# Antibody mutations at an interface with SUMO

The target is small ubiquitin-related modifier (SUMO): MADEKPKEGVKTANNDLIHLKVAGQDGSVVQFKIKRHTPLSKLMKAYCEPQGLSMRQIRFRFDGQPINDTDTPAQVEMEDGDTIDVFQQQTGGVY

The starting antibody Fv, numbered sequentially along each chain: VH: QVQLQQSGPRLVRPSQTLSLTCAISGDSISNTYSDWNWIRQSPSRGLEWLGYTFYYSRWLNDYAVSVKSRITVNPDTSRNQFTLQLNSVTPEDTALYYCARSTDSDVFEYWGQGTLVTVSS VL: QSALTQPASVSGSPGQSITISCTGTSSDDDDFDYVSWYQQHPDKAPKVLLYYVTERPSGVSSRFSGSKSGNTASLTISGLQAEDQADYHCSSFYEFIGVVFGGGTKLTVL

Predicted starting complex, target first:
Amino acid sequence: MADEKPKEGVKTANNDLIHLKVAGQDGSVVQFKIKRHTPLSKLMKAYCEPQGLSMRQIRFRFDGQPINDTDTPAQVEMEDGDTIDVFQQQTGGVY
Amino acid sequence: QVQLQQSGPRLVRPSQTLSLTCAISGDSISNTYSDWNWIRQSPSRGLEWLGYTFYYSRWLNDYAVSVKSRITVNPDTSRNQFTLQLNSVTPEDTALYYCARSTDSDVFEYWGQGTLVTVSS
Amino acid sequence: QSALTQPASVSGSPGQSITISCTGTSSDDDDFDYVSWYQQHPDKAPKVLLYYVTERPSGVSSRFSGSKSGNTASLTISGLQAEDQADYHCSSFYEFIGVVFGGGTKLTVL
Repeated sequence: MADEKPKEGVKTANNDLIHLKVAGQDGSVVQFKIKRHTPLSKLMKAYCEPQGLSMRQIRFRFDGQPINDTDTPAQVEMEDGDTIDVFQQQTGGVY
Repeated sequence: QVQLQQSGPRLVRPSQTLSLTCAISGDSISNTYSDWNWIRQSPSRGLEWLGYTFYYSRWLNDYAVSVKSRITVNPDTSRNQFTLQLNSVTPEDTALYYCARSTDSDVFEYWGQGTLVTVSS
Repeated sequence: QSALTQPASVSGSPGQSITISCTGTSSDDDDFDYVSWYQQHPDKAPKVLLYYVTERPSGVSSRFSGSKSGNTASLTISGLQAEDQADYHCSSFYEFIGVVFGGGTKLTVL
């Protein structure tokens, strides 16, 4: 397919929306559109609240690294289509 | 030259499923840069985004909270089209339904011609 | 999700400039920072006039311009013409909710 042409009539900006996937250990995937400068804590909250999950019970990782509340997609160099992995936090155990 | 052509019934009874089809020409439904949307318009609610489907390694969806429990948007790659299914309709679902393409932005550049769907007994 | 707030109607005479406002649904400015405008003639689908507050797609007249201050965006139509008589809708992308439209503004010329 030789169609590399950018979107006609619409341009992208420095605050481009990207799609991020949030993958659960059960194989589920939820996708979010997020601006590259938005704190990832908004995405984590948007993932947890509809499912009735506590952010204290869930850990989010990108490329194997924990995601901090103030991290943004731009800061951790996420690209469109990247995946964030979700893990249940173990209780009562020493890691 | 992207064109979207809609089809489907214009009258649906309450509690039944509303089904509409949007046929695509000038683009591929599997284009990873395109989102395939449904939007409706009514006098009481104006324009209302319902949801989309798109292809990124697999088919994915996102739906407006107001209809999330009742809506499905399905791709049909063999016919280069996508469908809206809205379950358990009520007269409040009476509206002019549009399909629309957006790209990497949430800007709707191409719209279907619209299908007025009436929900009544 | 509540609609964005637009005046129900505005009017103007040929040659004048008019402005249509669009106010976001919350005080969270990072959700209401990308604003698009659509023109809709009777019995027609909406047509995008502006996106990202100020950007015009190719083929849209420079008589249409946009601005935003705080939680309110504005569409300005200069050199008003009879064919500008239409409904005008604003929209914004609200992360984790989707696209939210305004209630629409009917523009009457003369």

All structures and binding effects described here are computed, and none has been measured.

## Heavy V107M

Heavy V107M leaves predicted affinity about the same. In CDR-H3, valine rests against target Val10, whereas methionine finds no lasting partner. The pose shifts and light Asp30 gains a salt bridge to target Lys35, possibly compensating. The starting design remains the running best.

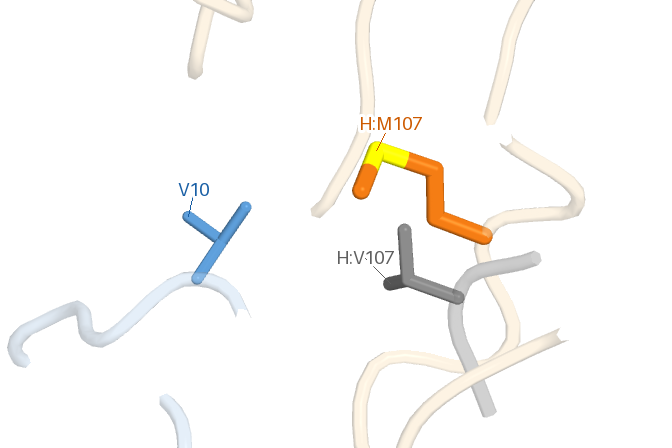
Heavy V107M beside target Val10, with the old side chain gray, the new one orange and the target blue. In every panel, a dashed line is a polar contact in that particular model; only those that persist from model to model count as bonds in the text.

## Light E95R/F96M

Light E95R/F96M is predicted to be severely damaging. In CDR-L3, Glu95 hydrogen-bonds to target Thr38 and the Lys35 backbone, while light Phe96 lies between target strand residues Phe32 and Ile34 and helix residues Lys42, Leu43 and Ala46. The candidate cannot be placed reliably. Charge reversal near a lysine and loss of the ring are both plausible causes.

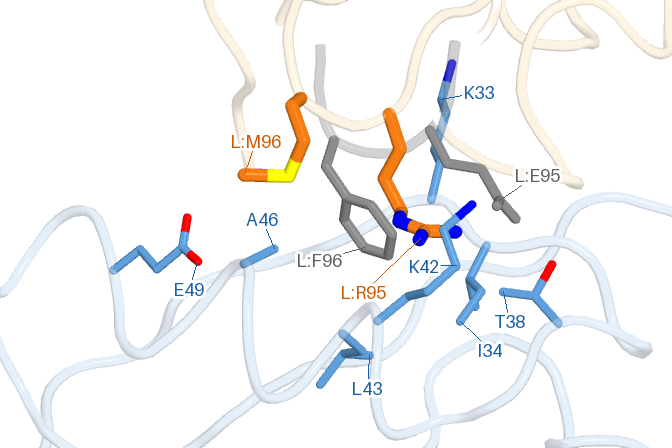
Light E95R/F96M overlaid on the earlier pose, near target Ile34, Thr38 and Leu43.

## Light E55K/F93H

Predicted affinity is far lower with light E55K/F93H. Glu55 in CDR-L2 has no steady partner, but Phe93 in CDR-L3 covers target Leu17 and Lys33. The more polar histidine may suit that surface poorly, although paired mutations and an uncertain pose leave the cause open.

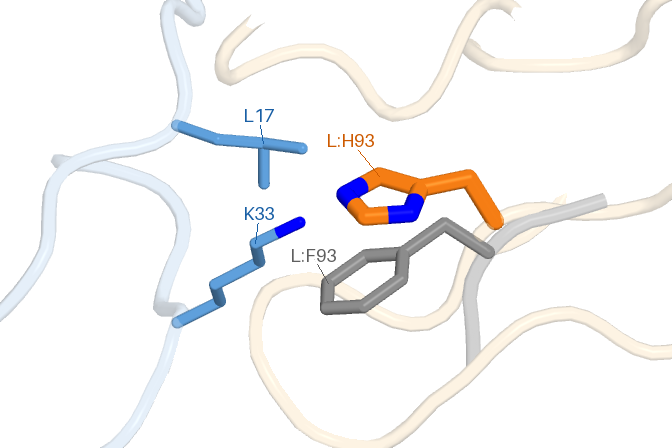
Light F93H superimposed on the earlier pose, with target Leu17 and Lys33.

## Heavy V107I with light S58T

Heavy V107I with light S58T is predicted to destabilize the complex. Heavy Val107 touches target Val10, while light Ser58 in CDR-L2 makes no persistent contact. Both mutations are conservative, and no dependable pose emerges to explain the loss.

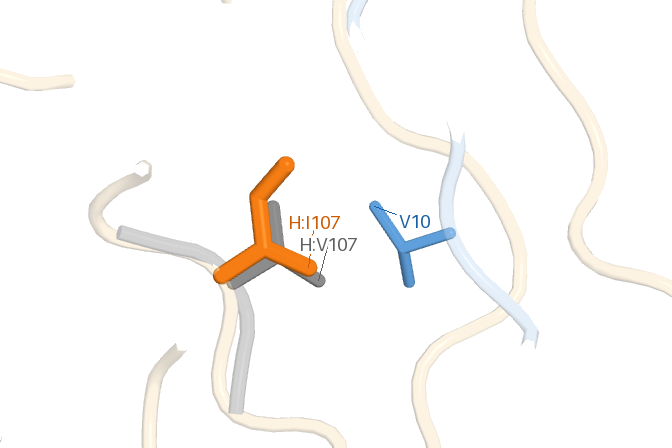
Heavy V107I next to target Val10.

## Heavy F54Y/Y56R

Heavy F54Y/Y56R is predicted to stabilize the complex and becomes the running best. In CDR-H2, Tyr54 keeps phenylalanine's contact with target Gln31, adds a hydrogen bond to it and reaches target His19. Heavy Tyr56 lies against target Lys21 and Gly81; its replacement hydrogen-bonds with target His19 and Lys21 and forms a salt bridge to target Asp80. Better polar pairing probably helps, but neither mutation can be credited alone.

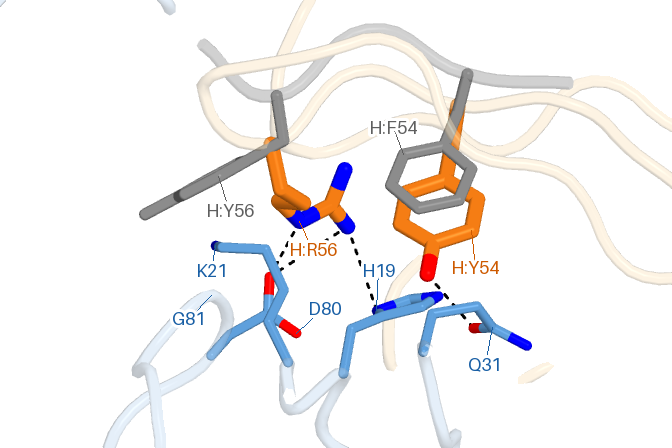
Heavy F54Y/Y56R among target His19, Lys21, Gln31 and Asp80.

## Light Y34A

With light Y34A, the modelled interface deteriorates sharply. This CDR-L1 tyrosine only grazes target Asp16 and His37, and alanine holds no contact, so direct packing hardly explains the effect. Heavy-chain hydrogen bonds to target His19 and Lys21 also disappear, suggesting that the ring supports the wider arrangement.

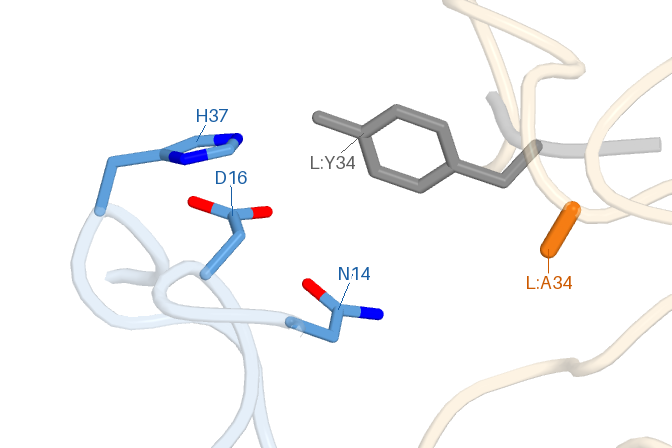
Light Y34A near target Asn14, Asp16 and His37.

## Light F96L

Light F96L is predicted to destabilize the complex greatly. Phenylalanine spans the site between target Phe32 and the helix bearing Leu43, whereas the leucine candidate has no trustworthy placement. This isolated mutation suggests that hydrophobicity is insufficient without the ring's size and flat shape.

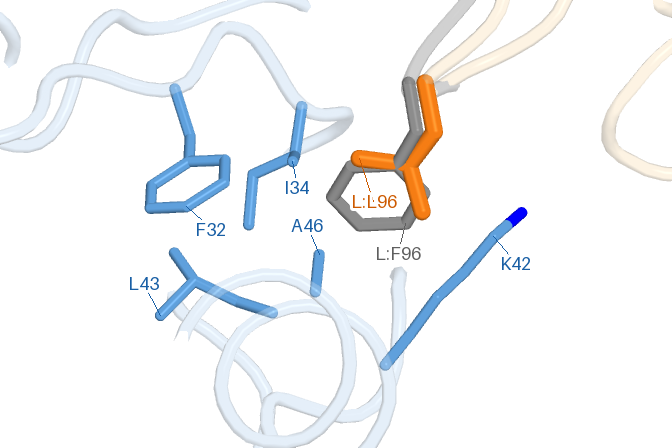
Light F96L with target Phe32, Ile34, Lys42, Leu43 and Ala46.

## Heavy Y54L/D104T

Heavy Y54L/D104T is predicted to be advantageous and is carried forward. Heavy Leu54 keeps target His19 but releases Gln31, which gains a hydrogen bond from heavy Tyr52. In CDR-H3, Thr104 trades aspartate's salt bridge with target Lys5 for packing against target Leu17 and a backbone hydrogen bond to Lys33. A neutral residue may fit better there, though the two contributions cannot be separated.

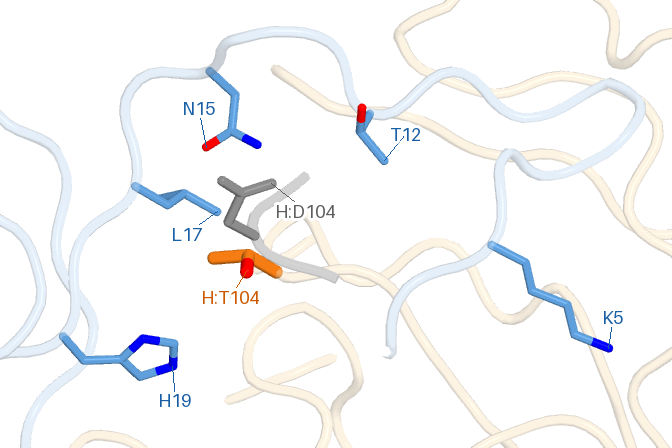
Heavy D104T with target Lys5, Asn15, Leu17 and His19.

## Heavy T104R

Predicted affinity is higher with heavy T104R, which joins the running best. Threonine's backbone bond to target Lys33 gives way to a main-chain pairing with target Leu17. Arginine also lies along target Asp16 and forms a salt bridge to Asp80. Its length and positive charge appear well matched to these acidic loops.

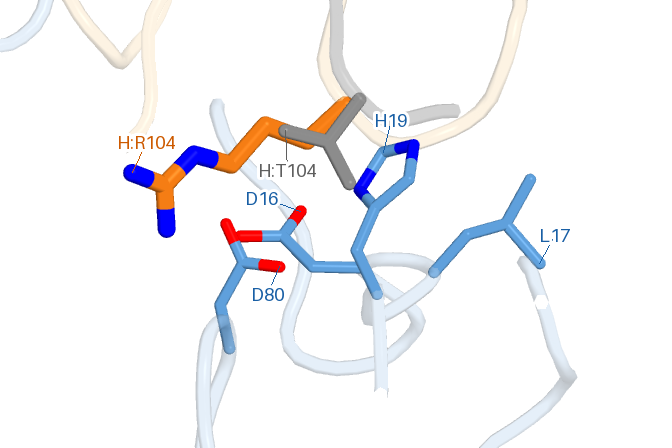
Heavy T104R among target Asp16, Leu17 and Asp80.

## Light Y34R

Light Y34R is predicted to be damaging. In the running best, tyrosine now contacts target Asn15, Leu17 and Lys35. Arginine preserves the hydrogen bond to the Asn15 backbone but loses the packing on that residue, and heavy Asp106 loses its salt bridge to target Lys33. A flexible cation may be a poor substitute for a ring so near lysines.

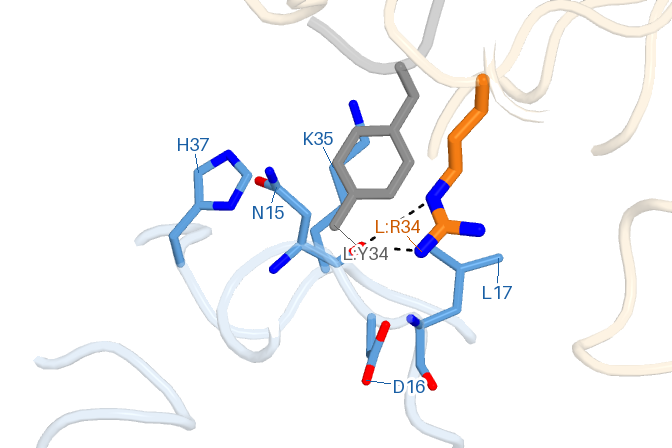
Light Y34R beside target Asn15, Leu17 and Lys35.

## Light S58H/F96I

The modelled interface deteriorates greatly with light S58H/F96I. Light His58 retains serine's main-chain bond to target Gly9. Light Ile96 still meets target Phe32 and Ala46 but no longer reaches Lys42 or Leu43. Given the leucine result, incomplete filling of this site is the likelier cause.

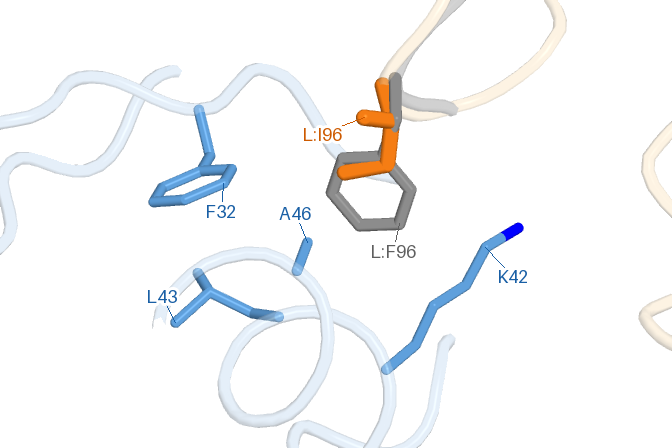
Light F96I facing target Phe32, Lys42, Leu43 and Ala46.

## Heavy L54R/Y110R

Heavy L54R/Y110R is predicted to be highly damaging. Heavy Leu54 leans on target His19, and Tyr110 in CDR-H3 packs against and hydrogen-bonds to target Glu8. The arginines cannot be positioned with confidence. Burying charge may be costly, but either mutation could be responsible.

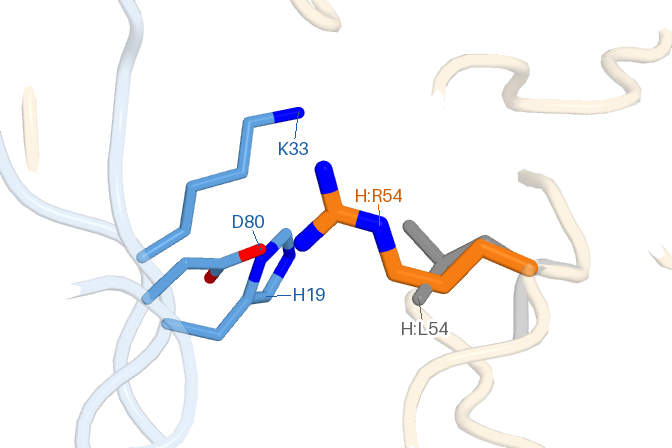
Heavy L54R laid over the earlier pose, near target His19, Lys33 and Asp80.

## Heavy R104S

Heavy R104S lowers predicted affinity. Serine merely brushes target Asn15 and Leu17, giving up both the salt bridge to target Asp80 and the main-chain pairing. This supports the inference that reach and positive charge matter here.

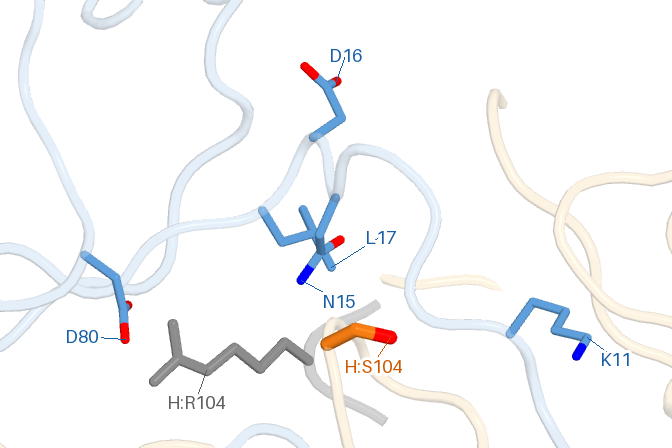
Heavy R104S with target Asn15, Asp16, Leu17 and Asp80.

## Heavy R104E with light F96D

Together, heavy R104E and light F96D are predicted to destabilize the complex severely. No reliable pose results. In the previous arrangement, glutamate would face target Asp16 and Asp80, while aspartate would enter the largely nonpolar site by target Phe32. Repulsion and the cost of stripping water from a charge could both contribute.

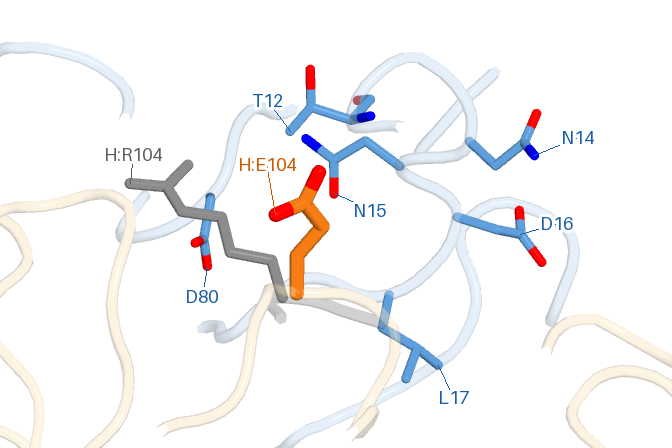
Heavy R104E near target Asp16, Leu17 and Asp80.

## Heavy L60F

Predicted affinity is lower with heavy L60F. In CDR-H2, phenylalanine retains leucine's contacts with target His19 and Gln31 and adds target Lys21. The contacts do not explain the decline, a reminder that touching more of the target need not help.

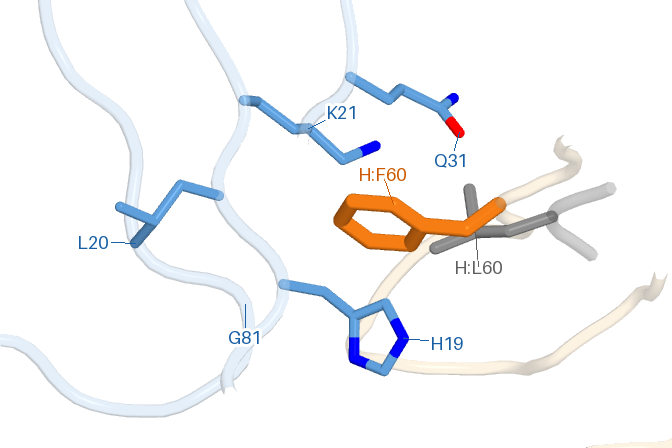
Heavy L60F against target His19, Lys21 and Gln31.

## Heavy L54Y with light E95T

Heavy L54Y with light E95T is predicted to be tolerated, without clear gain. The pose is different: heavy position 54 leaves target His19 for Lys21, Val29 and a hydrogen bond to Thr83. Light Thr95 exchanges glutamate's bonds to target Lys35 and Thr38 for one to the Gln31 backbone and packing against Phe32. The new contacts may balance those lost, and the running best stands.

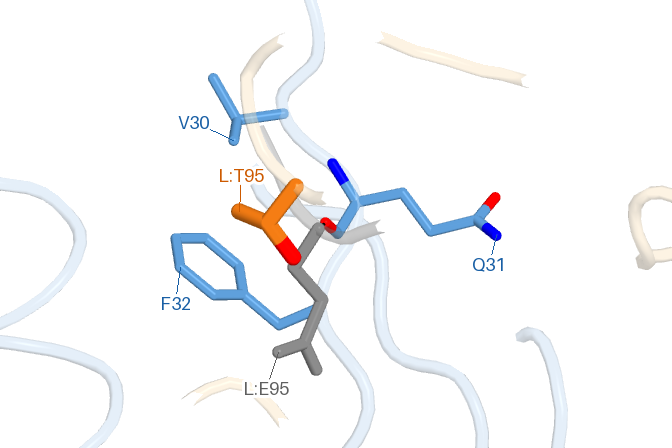
Light E95T near target Val30, Gln31 and Phe32, with the old binder laid onto the new pose.

## Light P57Y

Light P57Y makes little difference to predicted affinity and is not retained. In CDR-L2, tyrosine keeps proline's contact with target Val10 and extends to Gly9. Neighboring light Ser58 loses its main-chain bond to that glycine, perhaps offsetting the added packing.

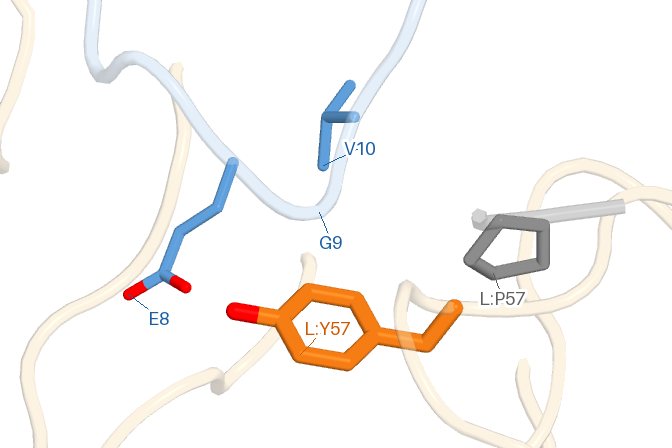
Light P57Y alongside target Glu8, Gly9 and Val10.

## Heavy F54L/Y56R/D104R

The best design overall differs from the start by heavy F54L/Y56R/D104R: VH: QVQLQQSGPRLVRPSQTLSLTCAISGDSISNTYSDWNWIRQSPSRGLEWLGYTLYRSRWLNDYAVSVKSRITVNPDTSRNQFTLQLNSVTPEDTALYYCARSTRSDVFEYWGQGTLVTVSS VL: QSALTQPASVSGSPGQSITISCTGTSSDDDDFDYVSWYQQHPDKAPKVLLYYVTERPSGVSSRFSGSKSGNTASLTISGLQAEDQADYHCSSFYEFIGVVFGGGTKLTVL

Its predicted affinity is far higher than that of the start, and its interface is modelled with moderate confidence.

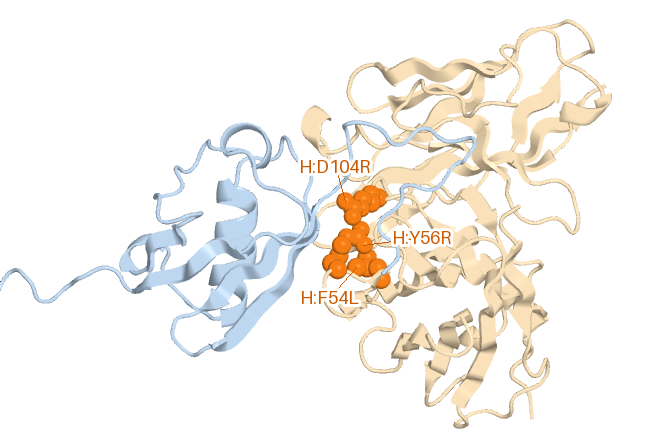
The final complex, with the target pale blue, the binder pale orange and the side chains of heavy F54L/Y56R/D104R as orange spheres.

## What this target asks of a binder

The predictions favor phenylalanine at light 96, between the target's strand and helix, and tyrosine at light 34, beside target Leu17 and Lys35. Light Phe93 and Glu95 add packing and hydrogen bonds nearby, though neither is tested alone.

On the heavy chain, they favor a long, positive side chain at 104, reaching target Asp80. Heavy Arg56 shares that partner, with support only from a paired mutation. Leucine at heavy 54 and 60 suits the surface around target His19, although tyrosine at 54 is also accommodated.

The predictions argue against aliphatic replacements for light Phe96, alanine or arginine at light 34, serine at heavy 104 and phenylalanine at heavy 60. Charge reversals at light Glu95 or heavy Arg104 also look unfavorable, with the caution that each appears only alongside loss of light Phe96.